Interviewer: The target is a DUF4398 domain-containing protein, or possibly one domain of it: MSIRWMMAAGLAALTLSGCASNDPAPLEQMRLTEQALEQAKAVGATDDVAELKLAQDKYAAAQIAMTAESYKKARLLAEQAELDARLAESKVLTQKSKDQLGELDKSLKRLRKQLGETD

The starting design is an antibody Fv, numbered sequentially along each chain: VH: QVHLVQSGAEVKKPGASVKVSCKASGYTFNLYYIHWVRQAPGQRLEWMGWIFYLAGIARYSQKFQDRVTITRDTSASTAYMELSSLRSEDTAVYYCALGILGKRGHPRLIWGQGTMVTVSS VL: DIVMTQSPDSLAVSLGERATINCKSSQNLLNEETGKNSLAWYQQKPGQPPKLLFYWASTRASGVPDRFSGSGSGTDFTLTISSLQAEDVAVYYCHQHGVESETFGGGTKVEIK

The two are predicted to dock like this:
Amino acid sequence: MSIRWMMAAGLAALTLSGCASNDPAPLEQMRLTEQALEQAKAVGATDDVAELKLAQDKYAAAQIAMTAESYKKARLLAEQAELDARLAESKVLTQKSKDQLGELDKSLKRLRKQLGETD
Amino acid sequence: QVHLVQSGAEVKKPGASVKVSCKASGYTFNLYYIHWVRQAPGQRLEWMGWIFYLAGIARYSQKFQDRVTITRDTSASTAYMELSSLRSEDTAVYYCALGILGKRGHPRLIWGQGTMVTVSS
Amino acid sequence: DIVMTQSPDSLAVSLGERATINCKSSQNLLNEETGKNSLAWYQQKPGQPPKLLFYWASTRASGVPDRFSGSGSGTDFTLTISSLQAEDVAVYYCHQHGVESETFGGGTKVEIK
């Protein structure tokens, strides 16, 4: 009788002592995401680039999660924001390269006409 | 120890703008956020918006989003709140409040001393 | 936006008697990662910025007298002053800081009857 009660009480205490998450604050990831956002803006990304806006919104949501000590949520949002910022940067750089190639092609065609290459 | 010093009281006419500053001193890290909260005489506290200091990303309450701009100057350790198209009901004490990000077990806001803004003809 | 509702709006209590202030949130403030409620209580006296009394609903801030207590979880929270003193005359606010925009309750003015 008493041994069964002590075991039941012990088991009940163990089942009531659940653990909350203690993920560390994602300070390095927050810094990496900030750097990615700065790099995207430095190459000319603006809010018109969908991925830059997504990154900014996710980074803000990550900082909100930080205020509540929801560090797993903050880290995941910041990681997604970093990836979106890097995509925004890549899209801007790709479009600039396409524009530069197009201007070079136009210049080459004008030079060929001046030299009488066509006709 | 971190403490916040706000700019001095201002008297403005309707239709003007006001820019209140909030300087953080005794603080060496940059992972924090700044809230702007106002209180008209005899009224409740009103949250106006916040800025994440390092990122420079600001968010605004719907009530103020068309008239408020929150910025910061990282070289001066200072955040700013600018309210445009002032009306008499904007007469209030304006507070900044600083929260440190990433410190577990200490969700305490550090409050500035308040800045009285009076809007009168 | 989360709505924070305080009751009563005003409370008159005799010196030495118990004052009870309630705060209700439109959303659950229990943080599943930490097991803690993102709810704070502030005291504000005229001409002063708010002073923190409790965070995580029931954790006492430094320098707060033992006569103050905070309790509750989820959506319903209570601030209690067990024996009102003259210096406790103030407006009390609940404040949430865990979901999107941080918001304050409407405040409860505590006066001496």

How does it sit?

Designer: The VH loops lie across a largely helical surface, including target Leu27, Gln63, Ile64, Met66 and Thr67. The first VL loop hydrogen-bonds to target Ser21 and the stretch from Ala68 to Lys73. Every structure and binding change here is computed, with no measurement to confirm it. The best design so far serves as the template for the next.

Interviewer: Take VH Trp50→Lys, VH Gly105→Ser and VL Gly98→Ser. The tryptophan rests on target Ile64, the VH glycine's backbone bonds to Glu69, and the VL glycine grazes Ala68. Is predicted binding stronger or weaker?

Designer: Much weaker, with no reliable pose. Lysine may cover isoleucine poorly compared with a broad ring, but any of the three mutations could be responsible.

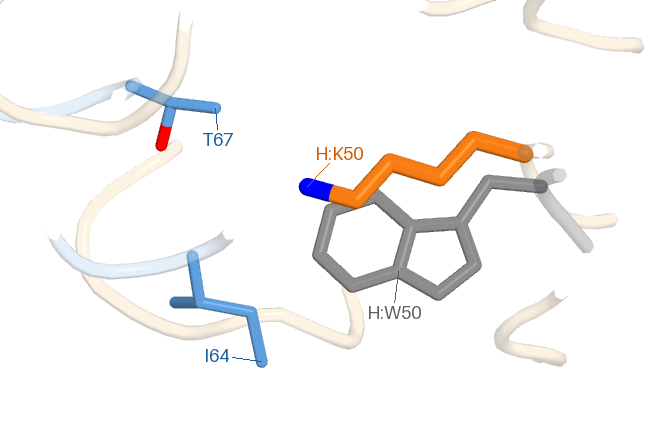
VH Trp50→Lys, overlaid on the earlier pose near Ile64 and Thr67, with the old side chain gray, the new one orange and target residues blue. Throughout, dashed lines are the polar contacts of just the one model drawn; the description keeps to bonds found in a majority of the models.

Interviewer: VH Ala55 touches target Tyr59. VL Glu33 contacts Ser21 and Ser70 and bonds to the backbone of Tyr71, Lys72 and Lys73. How does VH Ala55→Trp with VL Glu33→Leu compare with the template?

Designer: Its predicted affinity falls far short, and its placement is uncertain. Leucine has no side-chain hydrogen bonds to offer, and tryptophan may crowd the helix.

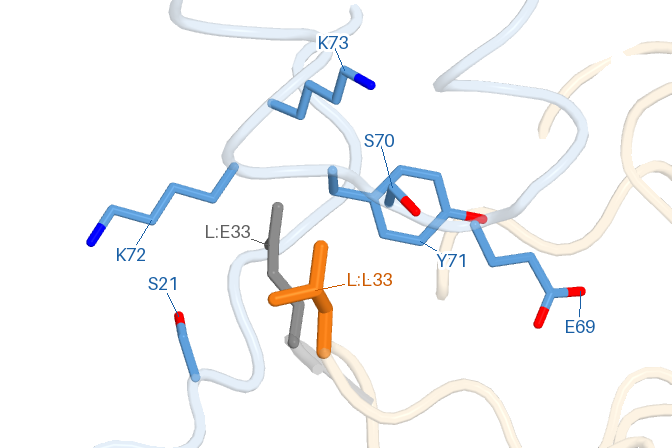
VL Glu33→Leu beside target Ser21 and Glu69 through Lys73.

Interviewer: VH Tyr33 leans on target Thr67, VH Ile57 on Gln56 and Tyr59, and VH Gly99 has no lasting contact. Is the binder worse after Tyr33→Thr, Ile57→Leu and Gly99→Gln?

Designer: No, it is predicted to bind better, and becomes the template. VH Gln99 takes over against target Thr67 as VH Thr33 lets go. VH Leu57 keeps Gln56, and VH Leu31 gains Met30. The smaller threonine may make room for glutamine, though no mutation is isolated.

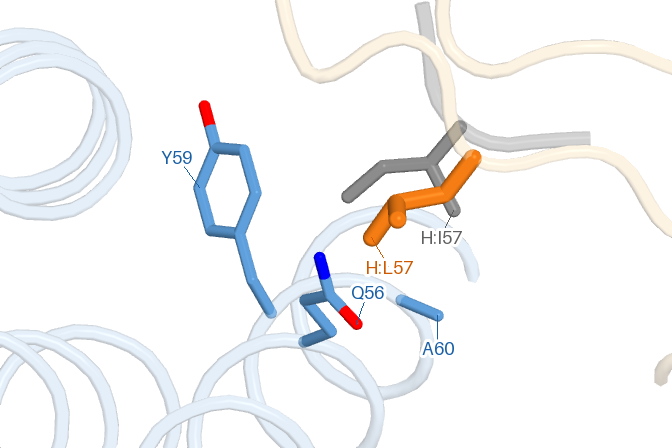
VH Ile57→Leu near target Gln56, Tyr59 and Ala60.

Interviewer: Would I regret ordering VH Leu31→Phe, where leucine sits against target Met30?

Designer: Not really; predicted binding is about unchanged, and the template stays. The ring reaches target Leu27, Met30 and Arg31, but the wider contact brings no clear gain.

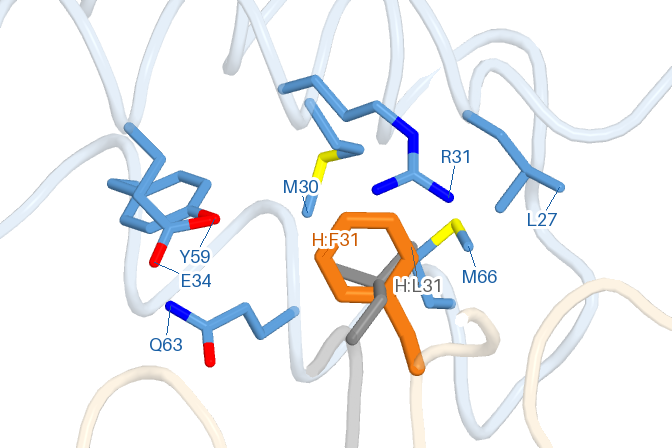
VH Leu31→Phe with target residues including Leu27, Met30 and Arg31.

Interviewer: VH Leu54 meets target Glu34. VH Arg104 bonds to the Asp23 backbone and lies against Glu69 and Tyr71. Should I prioritize Leu54→Tyr with Arg104→Pro?

Designer: No, predicted binding falls. Tyrosine keeps target Glu34, but proline only brushes Glu69, and VH Gly105 loses its bond there. New bonds to Thr67 and Tyr71 apparently don't compensate. Removing a positive charge from this acidic neighbourhood may contribute.

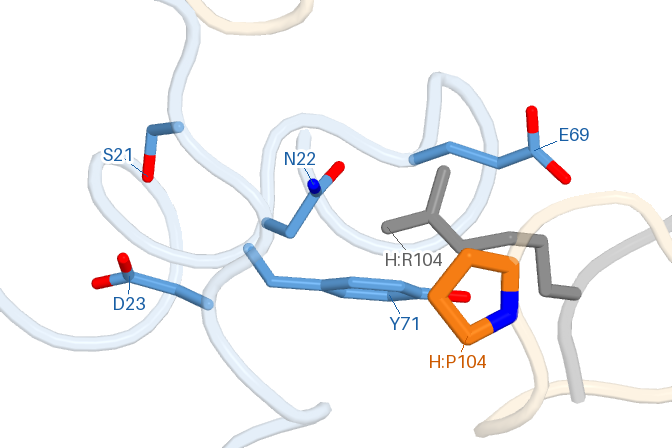
VH Arg104→Pro near target Asp23, Glu69 and Tyr71.

Interviewer: VH Phe52 covers target Ala60 and Gln63, with VH Leu54 still at Glu34. Do Phe52→Val and Leu54→Ile strengthen binding?

Designer: No, predicted binding weakens and no dependable pose emerges. Both replacements are hydrophobic, so shape may matter: valine lacks the ring's reach, and both branch close to the backbone.

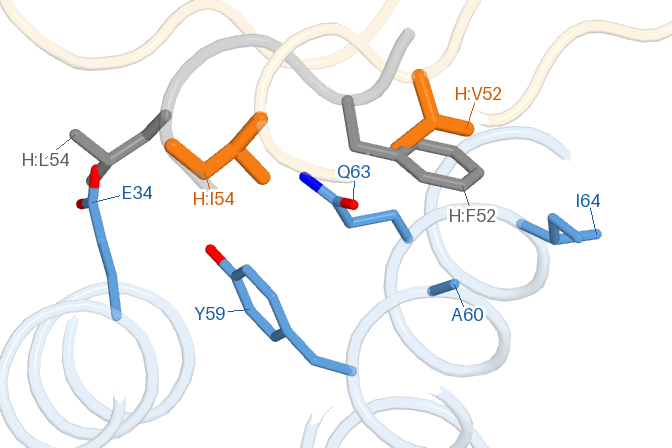
VH Phe52→Val and Leu54→Ile near target Glu34, Ala60 and Gln63.

Interviewer: Consider VH Phe52→Asp, Leu101→Asn and Gly105→Asp. They replace the ring on target Ala60 and Gln63, the leucine on Met66 and Thr67, and the glycine bonded to Glu69. Stronger or weaker?

Designer: Far weaker in the prediction, without a settled pose. Two hydrophobic contacts turn polar and an acid arrives near target Glu69; each could hurt.

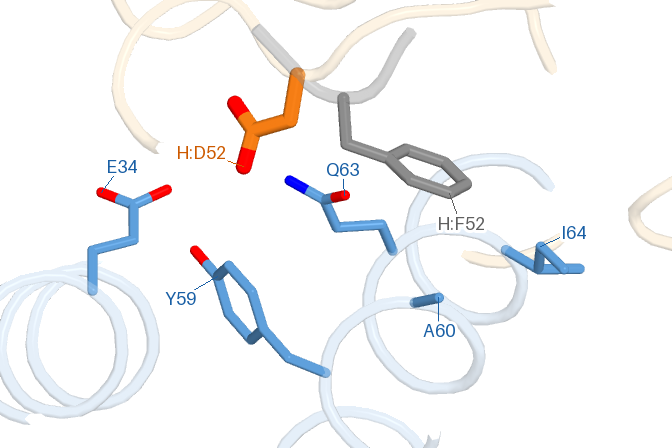
VH Phe52→Asp, overlaid on the earlier pose near target Ala60, Gln63 and Ile64.

Interviewer: VL Glu33 bonds to the target backbone from Tyr71 to Lys73, but also sits near the like-charged Asp23. How does Glu33→Ala compare?

Designer: It falls well below the template in predicted affinity and cannot be placed reliably. The carboxylate probably anchors this pose by accepting backbone hydrogen bonds, a benefit that outweighs any repulsion.

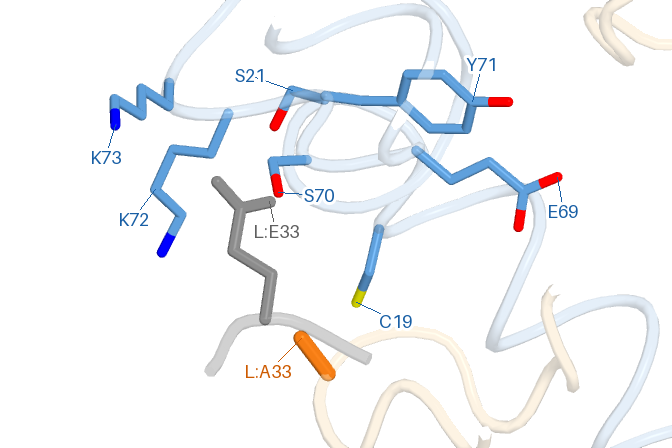
VL Glu33→Ala beside target Ser21, Tyr71, Lys72 and Lys73.

Interviewer: Is the binder worse after VH Phe52→Tyr, VH Gly102→Ile and VL His97→Tyr? The phenylalanine covers target Ala60 and Gln63, the glycine skims Ala25, Leu27, Met66 and Tyr71, and the histidine hydrogen-bonds to Thr67.

Designer: Yes, it is predicted to bind much worse, with no trustworthy pose. All three add bulk, so crowding is plausible, but I can't single one out.

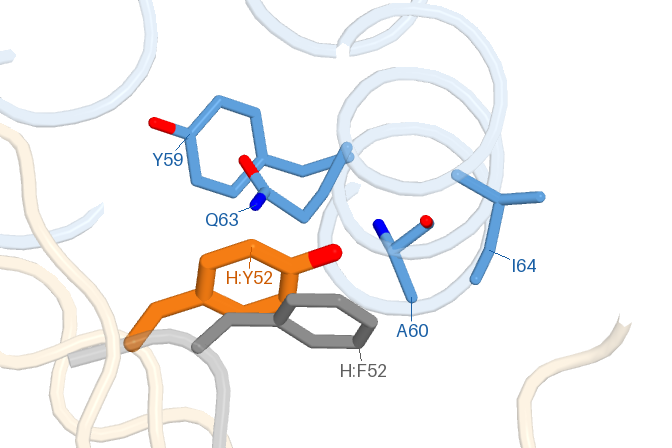
VH Phe52→Tyr near target Tyr59, Ala60, Gln63 and Ile64.

Interviewer: Would I regret VH Phe52→Glu alone, at that same Ala60 and Gln63 patch of the target?

Designer: Probably; predicted binding drops sharply and the pose becomes uncertain. This isolates the position, suggesting that a charged side chain cannot replace the ring's flat, nonpolar face.

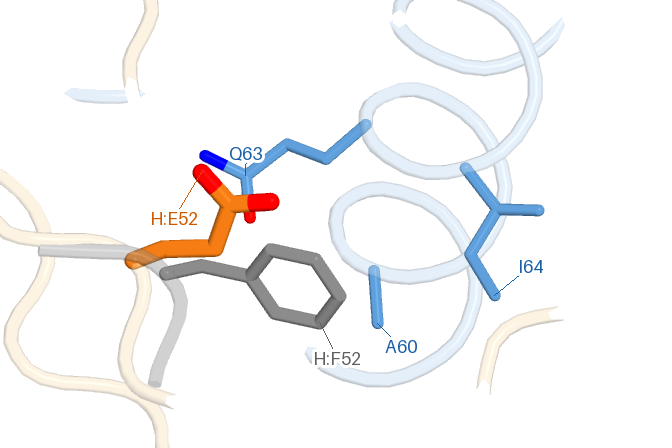
VH Phe52→Glu, overlaid on the earlier pose near target Ala60, Gln63 and Ile64.

Interviewer: Should I prioritize VH Leu101→Val with VL Glu33→Tyr? Leucine lies on target Met66 and Thr67, and glutamate holds Ser21 and Ser70 through Lys73.

Designer: No particular reason to; predicted binding is about level, so the template stays. Tyrosine makes no lasting contact and valine just grazes target Ala25 and Tyr71. The pose shifts, however: VH Tyr32 reaches Leu27 and Met66, and VH Thr33 bonds to Thr67. That may offset the losses, making the glutamate replaceable in a different pose.

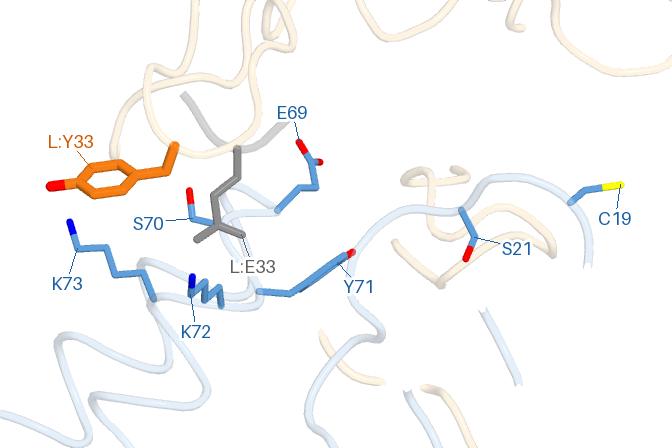
VL Glu33→Tyr near target Ser21 and Ser70 through Lys73.

Interviewer: VL Gly98 lightly touches target Ile64, Thr67 and Ala68, and VL Val99 brushes Ile64. Do Gly98→Leu and Val99→Pro strengthen binding?

Designer: Yes, much stronger binding is predicted, and this becomes the template. Proline nestles against all three residues, while leucine has no stable contact. The pose shifts: VH Thr33 bonds to target Thr67, VH Trp50 reaches it too, and VH Phe52 gains Met66. Some contacts go, including VH Leu54 with Glu34 and VH Arg104 with Asp23. The pair may shape and stiffen the loop to fit the helix, so they share the credit.

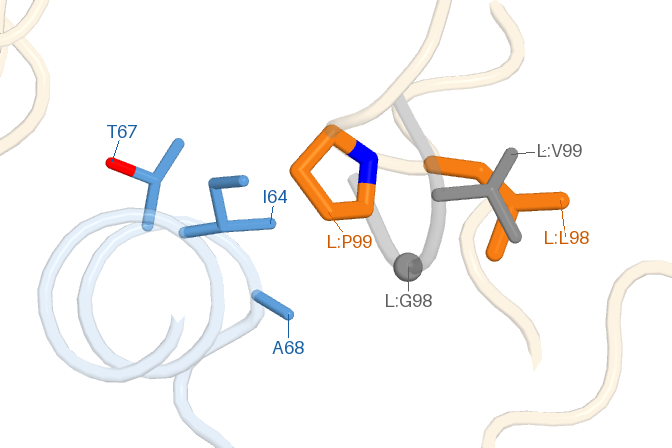
VL Gly98→Leu and Val99→Pro near target Ile64, Thr67 and Ala68, with the old binder overlaid on the new pose.

Interviewer: VH Pro107 only grazes target Glu69. Is Pro107→Asn stronger or weaker?

Designer: Much weaker, as modelled. Asparagine hydrogen-bonds to target Met66, Thr67, Glu69 and Tyr71, but the pose moves, separating VH Leu31 from Leu27, VH Phe52 from Met66 and VH Ala55 from Gln63. Proline probably holds the loop in a shape that supports that packing.

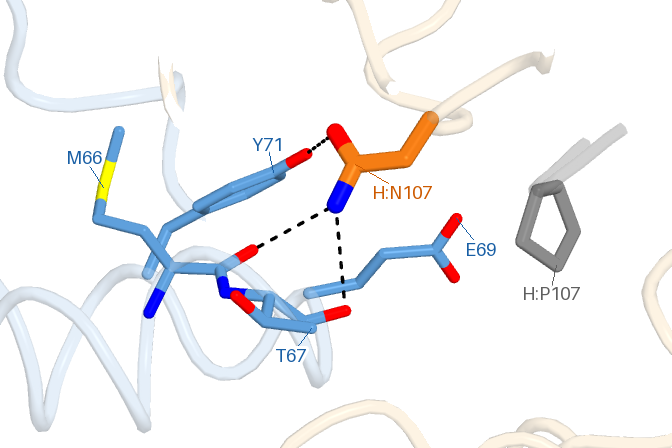
VH Pro107→Asn among target Met66, Thr67, Glu69 and Tyr71.

Interviewer: VH Ala55 sits against target Tyr59 and Gln63. How does Ala55→Gly compare with the template?

Designer: It outperforms it in predicted affinity and is carried forward. Glycine only skims target Glu34, Tyr59 and Gln63, but neighbouring VH Leu54 gains Met30. Losing the methyl group may let the loop settle closer.

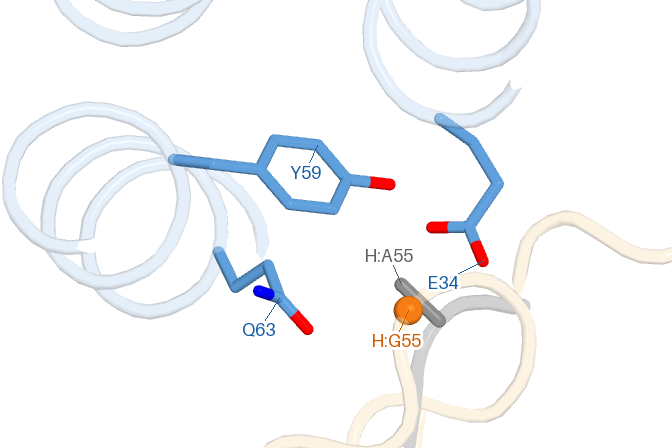
VH Ala55→Gly near target Glu34, Tyr59 and Gln63.

Interviewer: VH Leu31 now rests on target Leu27 and Met66. Is the binder worse after Leu31→Arg?

Designer: Yes, predicted binding is far worse. Arginine keeps target Leu27 but loses Met66, while VH Thr33 loses packing on Thr67 and VH Leu57 a backbone bond to Gln63. A charge probably suits this greasy patch poorly, whereas phenylalanine is tolerated on the earlier template.

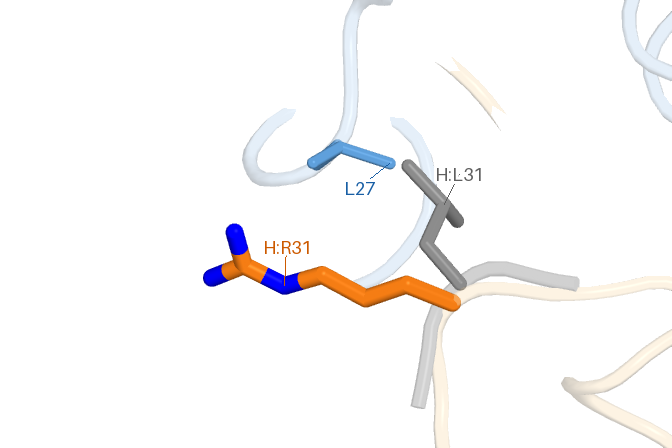
VH Leu31→Arg beside target Leu27, with the old binder overlaid on the new pose.

Interviewer: Which design is best overall?

Designer: The one carrying VH Tyr33→Thr, Ala55→Gly, Ile57→Leu and Gly99→Gln, plus VL Gly98→Leu and Val99→Pro. It is predicted to bind far better than the start, with a confidently modelled interface.

Its sequence is: VH: QVHLVQSGAEVKKPGASVKVSCKASGYTFNLYTIHWVRQAPGQRLEWMGWIFYLGGLARYSQKFQDRVTITRDTSASTAYMELSSLRSEDTAVYYCALQILGKRGHPRLIWGQGTMVTVSS VL: DIVMTQSPDSLAVSLGERATINCKSSQNLLNEETGKNSLAWYQQKPGQPPKLLFYWASTRASGVPDRFSGSGSGTDFTLTISSLQAEDVAVYYCHQHLPESETFGGGTKVEIK

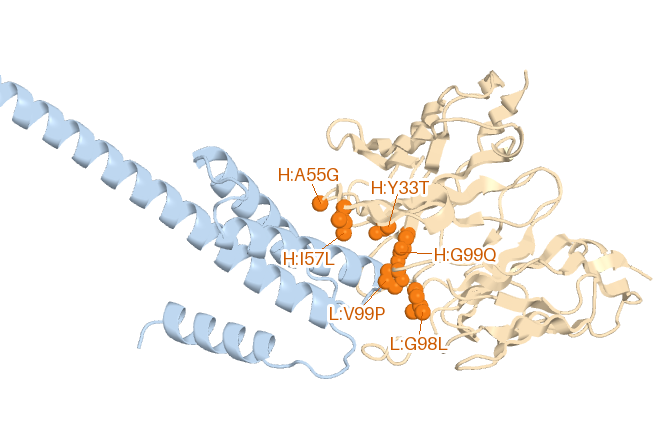
The whole final complex, with the target pale blue, the binder pale orange and side chains that differ from the start as orange spheres.

Interviewer: So what does this target want?

Designer: The predictions favor hydrophobic cover over target Leu27, Met30 and the helix face from Ala60 to Ala68. VH Leu31, Trp50, Phe52, Leu54, Leu57 and Leu101 supply it, along with VL Pro99. Around that, they favor polar partners: VH Thr33 and Gln99 at target Thr67, VL Asn31 at Ala68 and Ser70, and, in this pose, VL Glu33 against the backbone from Tyr71 to Lys73.

Loop shape seems to matter too, favoring VH Gly55, VH Pro107 and the VL Leu98–Pro99 pair. The predictions argue against arginine at VH 31, acids at VH 52, stripping VL Glu33 to alanine, and extra hydrogen bonds that come at the cost of hydrophobic packing.